# Varying an antibody Fv against a HicB family antitoxin

The target was a type II toxin-antitoxin system HicB family antitoxin from Vampirovibrio sp., possibly a single domain of it.

Target sequence: MSNSNEKNLEYYLALPWSFSIEKKNDAGEYYFARVNELKCFTHGQTADEAMKNIMEALQLHIEASIEDGTPIQEPPKPEEFKGQIAYRTKPEKHYQIAKEANRRNISINKLIDQAVDSVISA

Starting Fv, numbered sequentially along each chain: VH: QVQLQQSGAEVMKPGASVKISCKGTGYKKTFLSMEWVKQRPGHGLERIGEIHPNLGTINYNEKFRGKATFTADKSSKTAYMQLSSLTSEDSAVYYCARIGYGPYTLDYWGQGTSVTVSS VL: DVLMTQTPLSLPVSLGDQASISCRSSQSLLDSNGYTYLEWYLQKPGQSPKLLIYKLSNRFSGVPDRFSGSGSGTDFTLKISRVEAEDLGVYYCFQSLTLPFTFGGGTKLEIK

Modelled complex:
């Protein structure tokens, strides 16, 4: 702990929480929203409503945890990632990946990174 | 100690309504969200839905839409579930369970409320 | 809806044995952030359910270390290294990845 004066609401709200919003149709159309690192979720009839609700839910969650003295698990920070990913796949796919990387005259890592870019950037 | 105290057992006639309470004690803050769960004899656990009183949201499992109605009193830290138009299929033990802080789900459960619907 | 399938339905054991209970989900419970939204609950005879394991493998406060959870994105196992009499009851897996959240059908751990 670098801050001995206690982590407060402002500190936690500034952390890089990750959110998911998912359109649902199981009970009419609505949107499910979650703070991925916490048991903090809600919903809304529109994506905008669900996003507004999840931001308020996050604040309420943090306030309650601080008041009760319950530890809050912090999200991973970007600087904690070193860029190493273990990818495991079937030998047949590994062969095809290696063959394609060689055909393009690039590394397997670069091939995978290019493919991932199209998903992350979409 | 966090505790959820549910109202007592109910014996009801078909077609009636019943209201079950779940009072939270032993924590400093109003509960964030309360889940309701049904358990019939010979059947497993079945989630009915949740209420988040401070946020003002309610989610029902579609199976229970129109059957269950959730309310809450923030000042008394009490959640309520009303079951309407009771039939024998509503005879069950009903649990409330708190959605916990942090990464936990359903970290504390009430003792259960038995509802018996008999003709 | 995510279907949660538990096997076996009943698991007879002798005290002191290791027990393994399986749960399978109809879709992956592993999120992109590396968390697996799988939980285990124990309901002892005449009691309400109690949380044992959350996020795949983390023991809830007060849960003995003879309980361990493991698995992949769709296949999960709860192990009890040495069954004690207090461990008898019905075990439920539960997914909290997406609404509607769903329980497995339960596995009864009972004396052989």
């Amino acid at each position: 702990m670098s801050n001995s004066n206690e982590k407060n609401l402002e500190y936690y709200l500034a952390l890089p929480w990750s959110f998911s919003i998912e359109k649902k149709n199981d009970a009419g159309e609505y949107y499910f929203a979650r703070v991925n690192e916490l048991k903090c979720f809600t919903h809304g009839q529109t994506a905008d409503e669900a996003m507004k609700n999840i931001m308020e839910a996050l604040q309420l969650h943090i306030e309650a945890s601080i008041e009760d003295g319950t530890p809050i698990q912090e999200p991973p920070k970007p600087e904690e990632f070193k860029g190493q990913i273990a990818y495991r796949t079937k030998p047949e796919k590994h062969y095809q990946i290696a063959k394609e990387a060689n055909r393009r005259n690039i590394s397997i890592n670069k091939l995978i990174d290019q493919a991932v870019d199209s998903v992350i950037s979409a | 100690q966090v505790q959820l105290q549910q109202s007592g057992a109910e014996v009801m006639k078909p077609g009636a309504s019943v209201k079950i309470s779940c009072k939270g004690t032993g924590y400093k803050k109003t509960f964030l969200s309360m889940e309701w769960v049904k358990q019939r004899p010979g059947h497993g656990l079945e989630r009915i839905g949740e209420i988040h009183p401070n946020l003002g949201t309610i989610n029902y499992n579609e199976k229970f839409r129109g059957k269950a109605t959730f309310t809450a009193d923030k000042s008394s830290k009490t959640a309520y579930m009303q079951l309407s138009s009771l039939t024998s299929e509503d005879s069950a033990v009903y649990y409330c369970a708190r959605i916990g802080y942090g990464p936990y789900t359903l970290d504390y459960w009430g003792q259960g409320t038995s509802v018996t619907v008999s003709s | 809806d995510v279907l949660m399938t538990q096997t076996p339905l009943s698991l007879p054991v002798s005290l002191g044995d290791q027990a393994s209970i399986s749960c399978r989900s109809s879709q992956s419970l592993l999120d992109s952030n590396g968390y697996t939204y799988l939980e285990w609950y124990l309901q002892k005879p005449g009691q309400s359910p109690k949380l044992l394991i959350y996020k795949l493998s983390n023991r809830f406060s007060g849960v003995p270390d003879r309980f361990s959870g493991s698995g992949s994105g769709t296949d999960f196992t709860l192990k009890i290294s040495r069954v004690e009499a207090e461990d008898l009851g019905v075990y439920y897996c539960f997914q909290s990845l997406t609404l509607p959240f769903t329980f497995g059908g339960g596995t009864k751990l009972e004396i052989k």

All structures and outcomes here are computed predictions, and experiments might show something different.

## Serine in place of heavy-chain Gly100, lysine in place of Tyr101

This candidate's predicted engagement with the target faded sharply relative to the starting design. In CDR-H3, Gly100 had only grazed the target, while Tyr101 had rested against target Ala64, Ser65, Asp68 and Thr70, hydrogen-bonding to Asp68. Lysine might seem a natural partner for that aspartate, but no reliable pose emerged to show which replacement mattered.

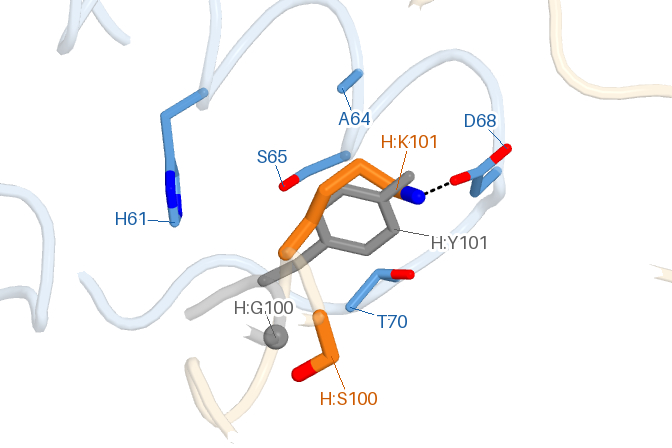
Heavy-chain lysine 101 and serine 100 near target His61, Ala64 and Asp68, with old side chains gray, new ones orange and target residues blue. Throughout, dashed lines are the polar contacts of just the one model drawn; the discussion ignores those that don't recur across predictions.

## Aspartate in place of light-chain Ser96, glutamine in place of Leu99

Once these CDR-L3 replacements were in, predicted affinity was higher, and the candidate became the incumbent. Ser96 had hydrogen-bonded to target Lys39, and aspartate made this a salt bridge. Glutamine kept leucine's backbone hydrogen bond to target Lys24 and its contact with Phe32. The charge pair was the more visible explanation, though neither replacement was tested alone.

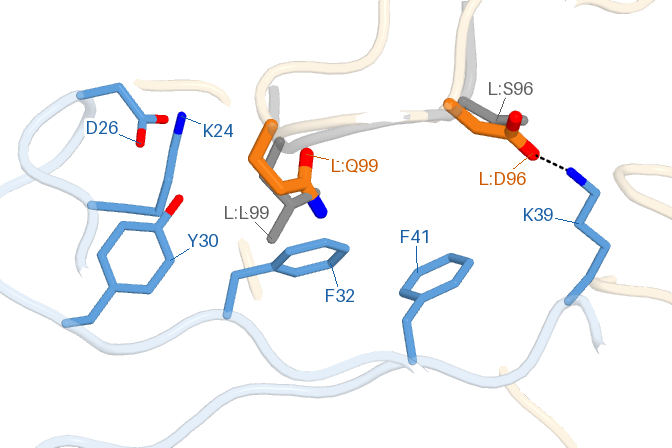
Light-chain aspartate 96 and glutamine 99 with target Lys24, Phe32 and Lys39.

## Phenylalanine in place of heavy-chain Tyr27, histidine in place of Tyr101, proline in place of light-chain Leu97

The computed verdict was strongly detrimental. Histidine still touched the target's helix but lacked tyrosine's hydrogen bond to Asp68, and phenylalanine gave up a faint contact with that same residue. Proline lay against target Arg34 without leucine's backbone hydrogen bond. Heavy-chain Gly102 also lost its backbone bond to target Lys39, so several polar losses may have added up.

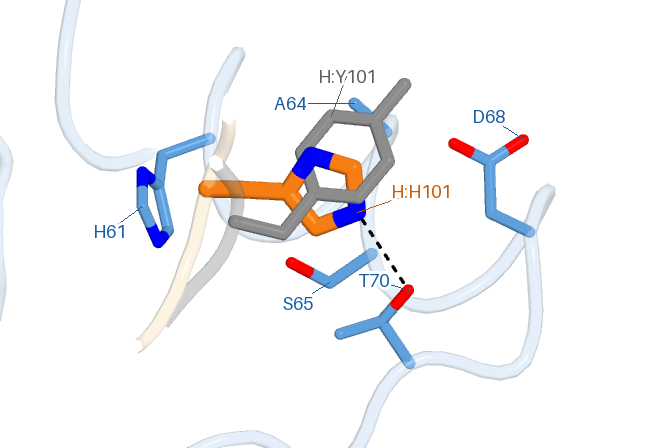
Heavy-chain histidine 101 beside target His61, Ala64 and Asp68.

## Phenylalanine in place of heavy-chain Thr57, alanine in place of Gly102, aspartate in place of light-chain Tyr35

With these included, the binder was predicted to underperform the incumbent. Phenylalanine in CDR-H2 still met target His43 but lacked threonine's hydrogen bond to Thr42. Alanine leaned on target His61 and Ser65, losing glycine's backbone bonds to Lys39 and His61. Aspartate in CDR-L1 hardly reached target Asn36, where tyrosine had covered both it and Glu37. The whole pose shifted, making the effects hard to separate.

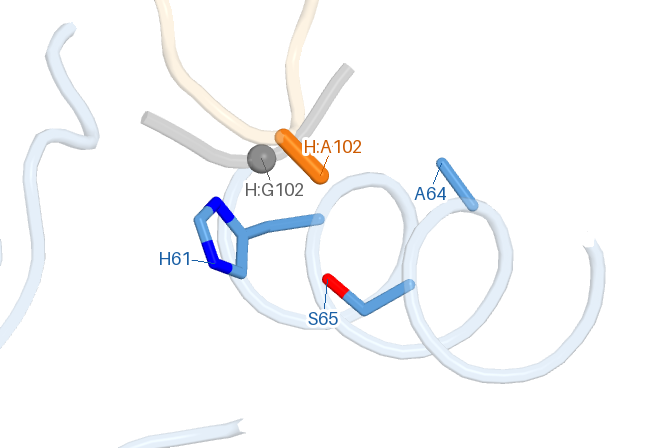
Heavy-chain alanine 102 with target His61, Ala64 and Ser65, the old binder laid onto the new pose.

## Glycine in place of heavy-chain Thr30, isoleucine in place of Thr57, leucine in place of light-chain Gln99

Modelled engagement fell steeply. Glycine in CDR-H1 surrendered most of threonine's contact with target Ala64. Isoleucine touched target His43 and Asn53 but had no hydroxyl for Thr42. The restored leucine kept its hold on target Lys24 and Phe32 and added Tyr30, so the heavy-chain losses seemed the likelier cause.

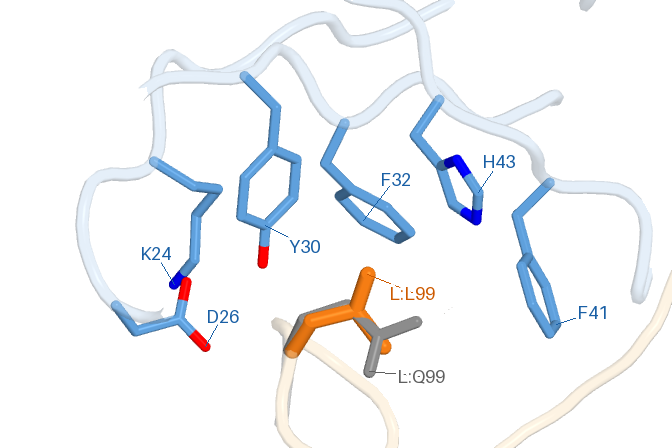
Light-chain leucine 99 among target Lys24, Tyr30 and Phe32.

## Glycine in place of heavy-chain Leu32, lysine in place of Asn59

With both in the sequence, expected affinity was about unchanged, and the incumbent stayed. Where asparagine had only brushed target Tyr30 and His43, lysine settled against them and formed a salt bridge with Asp26. Glycine, however, abandoned leucine's contact with target Ala64. A gain in CDR-H2 may have offset a loss in CDR-H1.

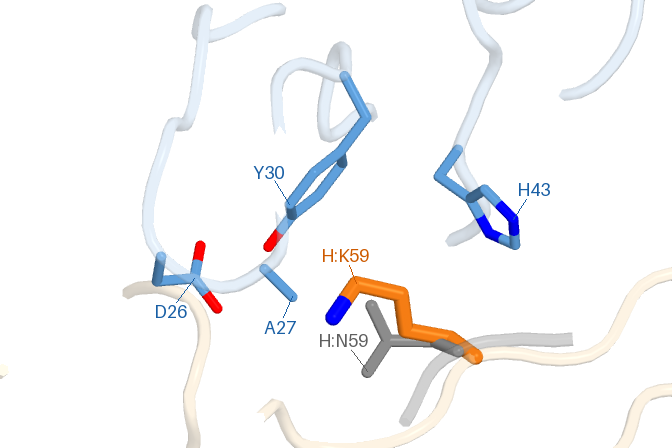
Heavy-chain lysine 59 with target Asp26, Tyr30 and His43.

## Arginine in place of heavy-chain Tyr27, isoleucine in place of both Thr30 and Leu55

The model judged this set beneficial, and it was carried forward. Arginine turned a glancing contact with target Asp68 into a salt bridge. Isoleucine 30 covered target Glu63 as well as Ala64, and isoleucine 55 added Asn53 to leucine's contacts with Glu56, Ala57 and Leu60. Each plausibly suited this helix, whose acidic side chains surround a nonpolar patch.

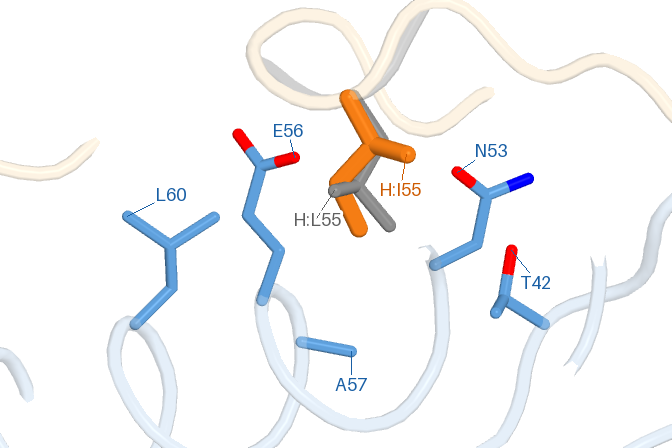
Heavy-chain isoleucine 55 against target Asn53, Glu56, Ala57 and Leu60.

## Leucine in place of light-chain Gln99, histidine in place of Pro100

Carrying this pair, the binder was expected to trail the incumbent. Leucine's backbone bonded to target Tyr30 instead of Lys24, and histidine met Ala27 where proline had met Asp26. Heavy-chain Glu50, Thr57 and Glu62 lost contacts with target Phe41, Thr42 and Ala27, respectively, while light-chain Asp31 came near the like-charged target Glu22.

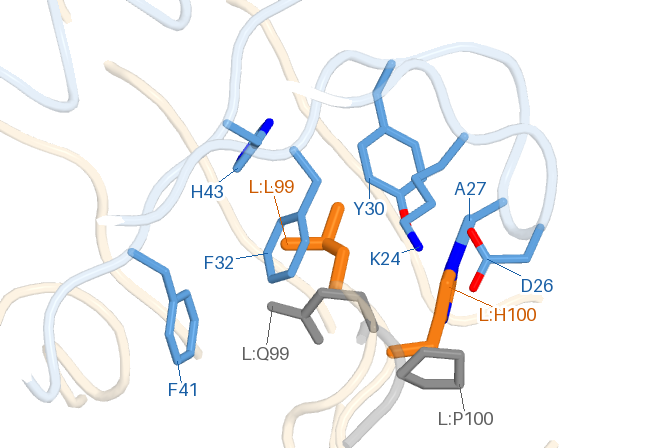
Light-chain leucine 99 and histidine 100 near target Lys24, Asp26, Ala27 and Tyr30.

## Histidine in place of both heavy-chain Tyr104 and light-chain Pro100

Predicted engagement weakened greatly. Heavy-chain histidine lost tyrosine's contact with target Pro71, and light-chain histidine left Asp26 for Ala27 and Tyr30. The preceding candidate's heavy-chain losses and acidic encounter recurred. Since both candidates lacked Pro100, its rigid ring may have been shaping CDR-L3 to seat both chains.

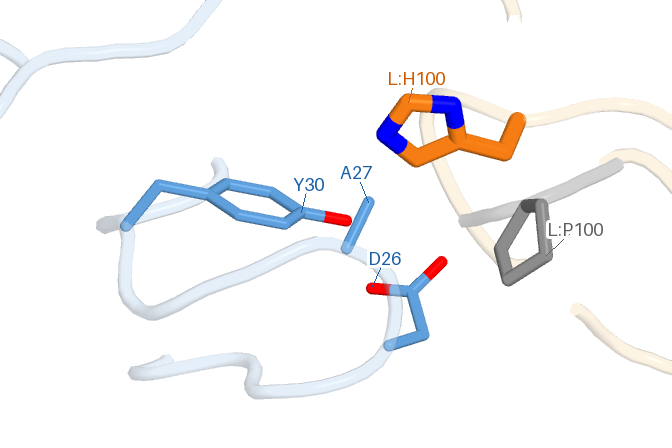
Light-chain histidine 100 with target Asp26, Ala27 and Tyr30.

## Aspartate in place of heavy-chain Gly102, serine in place of light-chain Asp96

Once these were introduced, computed affinity was far lower, and the model found no dependable pose. Gly102 had bonded through its backbone to target Lys39 and His61, and Asp96 had supplied the salt bridge to Lys39. Serine 96 had been compatible with a pose in the starting design, which cast suspicion on putting a charged side chain into glycine's close approach.

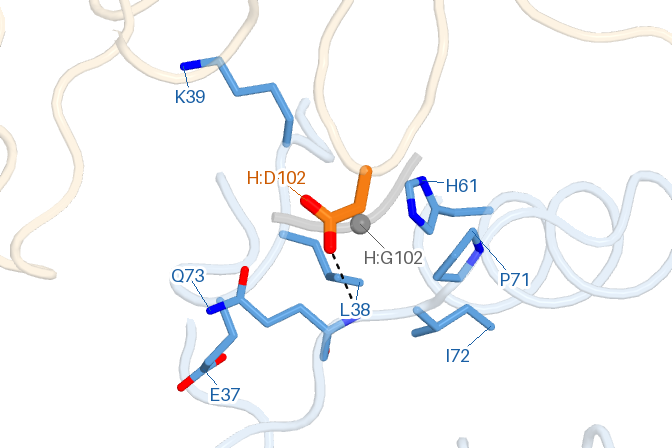
Heavy-chain aspartate 102 near target Glu37, Lys39 and His61.

## Serine in place of heavy-chain Gly100, valine in place of light-chain Leu97

The predicted effect was severely detrimental, and the contacts did not explain it. Valine kept the backbone bond to target Arg34, and serine, like glycine, only skimmed Lys39. Serine 100 had now appeared in two poor candidates, suggesting that CDR-H3 might need glycine's conformational freedom there.

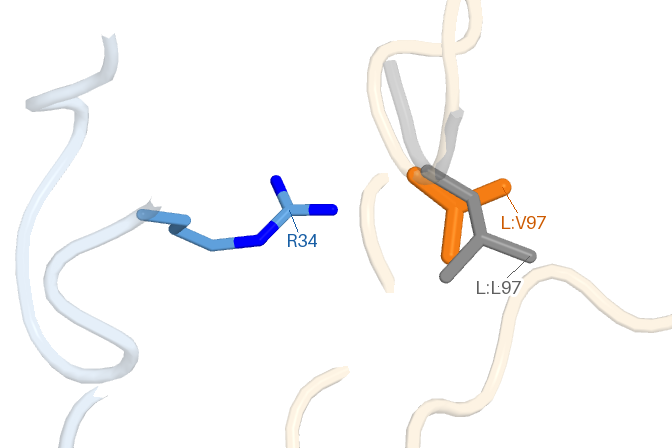
Light-chain valine 97 beside target Arg34.

## Leucine in place of heavy-chain Thr105, methionine in place of light-chain Leu97, glycine in place of Phe101

With these present, the binder was predicted to fall far behind the incumbent, and no trustworthy pose was obtained. Thr105 had scarcely met target Lys39, and Leu97 had bonded to Arg34 through its backbone. Phe101 had nestled against target Phe32 and Phe41, so emptying that aromatic cluster was the most plausible cause.

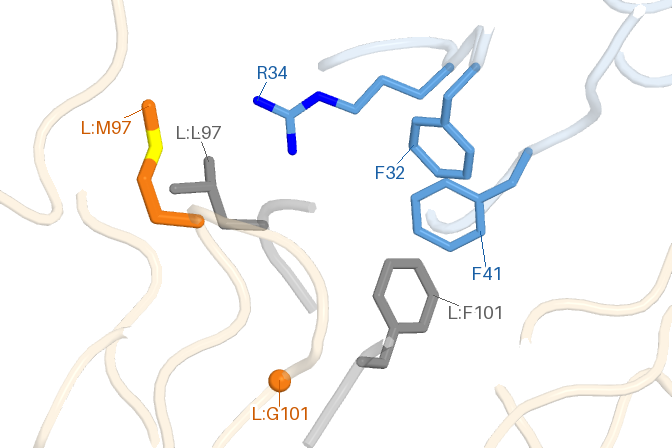
Light-chain methionine 97 and glycine 101 with target Phe32, Arg34 and Phe41.

## Asparagine in place of light-chain Lys55, isoleucine in place of Thr98

Engagement dropped markedly in the model. Asparagine in CDR-L2 gained a hydrogen bond to target Lys39, where lysine had only brushed the adjoining loop. Isoleucine, lacking a hydroxyl, lost threonine's bonds to target Glu22 and Lys24. CDR-L1 also slipped off target Asn36 and Arg34, and the new contacts apparently did not compensate.

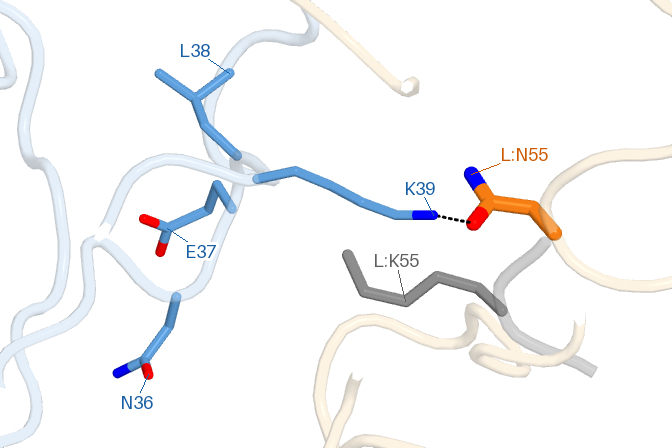
Light-chain asparagine 55 near target Asn36, Glu37, Leu38 and Lys39.

## Threonine in place of heavy-chain Ile55, histidine in place of Pro103

With this pair in place, predicted affinity was lower. Threonine kept target Asn53 and Glu56 but let go of the nonpolar Ala57 and Leu60. Histidine hydrogen-bonded to target Gln73, where proline had made no lasting contact. The lost hydrophobic cover probably outweighed that bond, though removing proline could also have loosened CDR-H3.

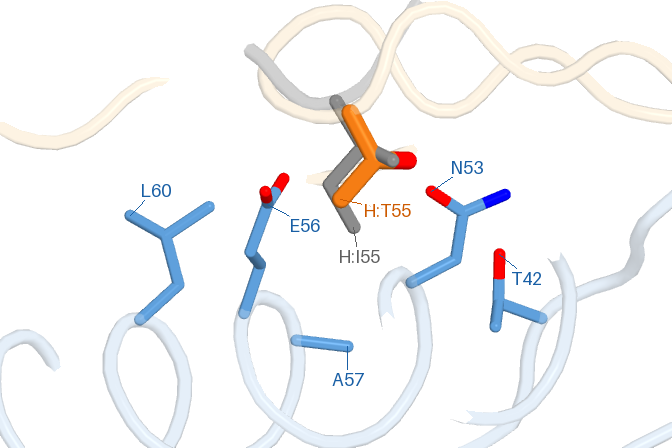
Heavy-chain threonine 55 with target Asn53, Glu56, Ala57 and Leu60.

## Serine in place of both heavy-chain Tyr101 and Thr105

The computed verdict was beneficial, and this candidate replaced the incumbent. Serine 101 covered less of the target than tyrosine, but kept a hydrogen bond to Asp68 and added one to Thr70. Serine 105 stayed marginal to target Lys39. Heavy-chain Lys28 and Ile30 gained a salt bridge and a backbone bond, respectively, with target Glu67. A smaller hydroxyl-bearing residue may have let the helix settle closer to CDR-H1.

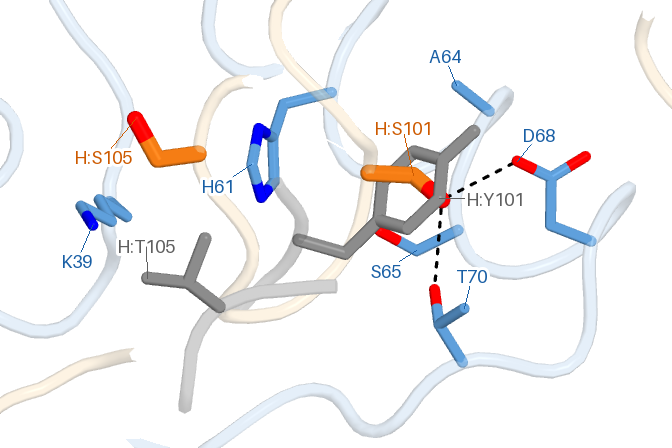
Heavy-chain serines 101 and 105 with target Lys39, Ala64, Ser65, Asp68 and Thr70.

## The resulting Fv

That candidate was the best overall, predicted to be far better than the start and modelled with a confident interface. It carried heavy-chain Arg27, Ile30, Ile55, Ser101 and Ser105, and light-chain Asp96 and Gln99.

Final sequence: VH: QVQLQQSGAEVMKPGASVKISCKGTGRKKIFLSMEWVKQRPGHGLERIGEIHPNIGTINYNEKFRGKATFTADKSSKTAYMQLSSLTSEDSAVYYCARIGSGPYSLDYWGQGTSVTVSS VL: DVLMTQTPLSLPVSLGDQASISCRSSQSLLDSNGYTYLEWYLQKPGQSPKLLIYKLSNRFSGVPDRFSGSGSGTDFTLKISRVEAEDLGVYYCFQDLTQPFTFGGGTKLEIK

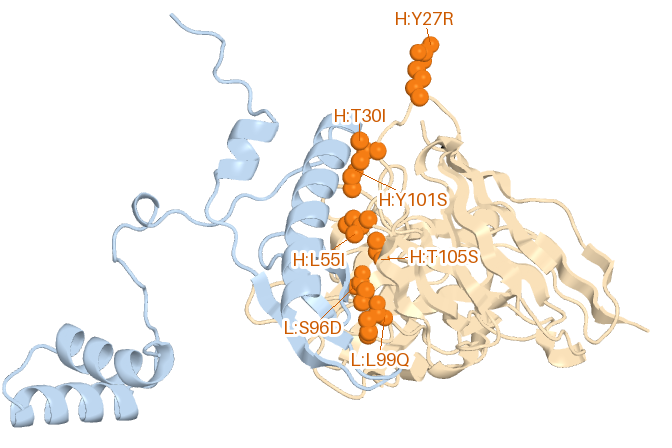
The whole final complex, target pale blue and binder pale orange, with side chains that differ from the start as orange spheres.

## What the target wants from a binder

Along the target's helix, the predictions favored nonpolar side chains at heavy-chain 30, 32 and 55, covering target Ala57, Leu60 and Ala64, with basic residues facing Glu67 and Asp68. Heavy-chain Lys28 and Arg98 supplied those salt bridges in the final model, where Arg27's did not persist. Heavy-chain 101 seemed to need a hydroxyl for target Asp68 more than it needed an aromatic ring.

Across the target's strands and loops, they favored acids at light-chain 96 and 31 for target Lys39 and Arg34, and an aromatic at light-chain 101 for Phe32 and Phe41. Threonines at heavy-chain 57 and light-chain 98 suited target Thr42 and the Glu22–Lys24 pair, respectively.

The predictions argued against trading those hydroxyls for hydrophobic groups, adding side chains at heavy-chain Gly100 or Gly102, or replacing light-chain Leu97 or Pro100. Since replacements always came in groups, each of these preferences remains an inference.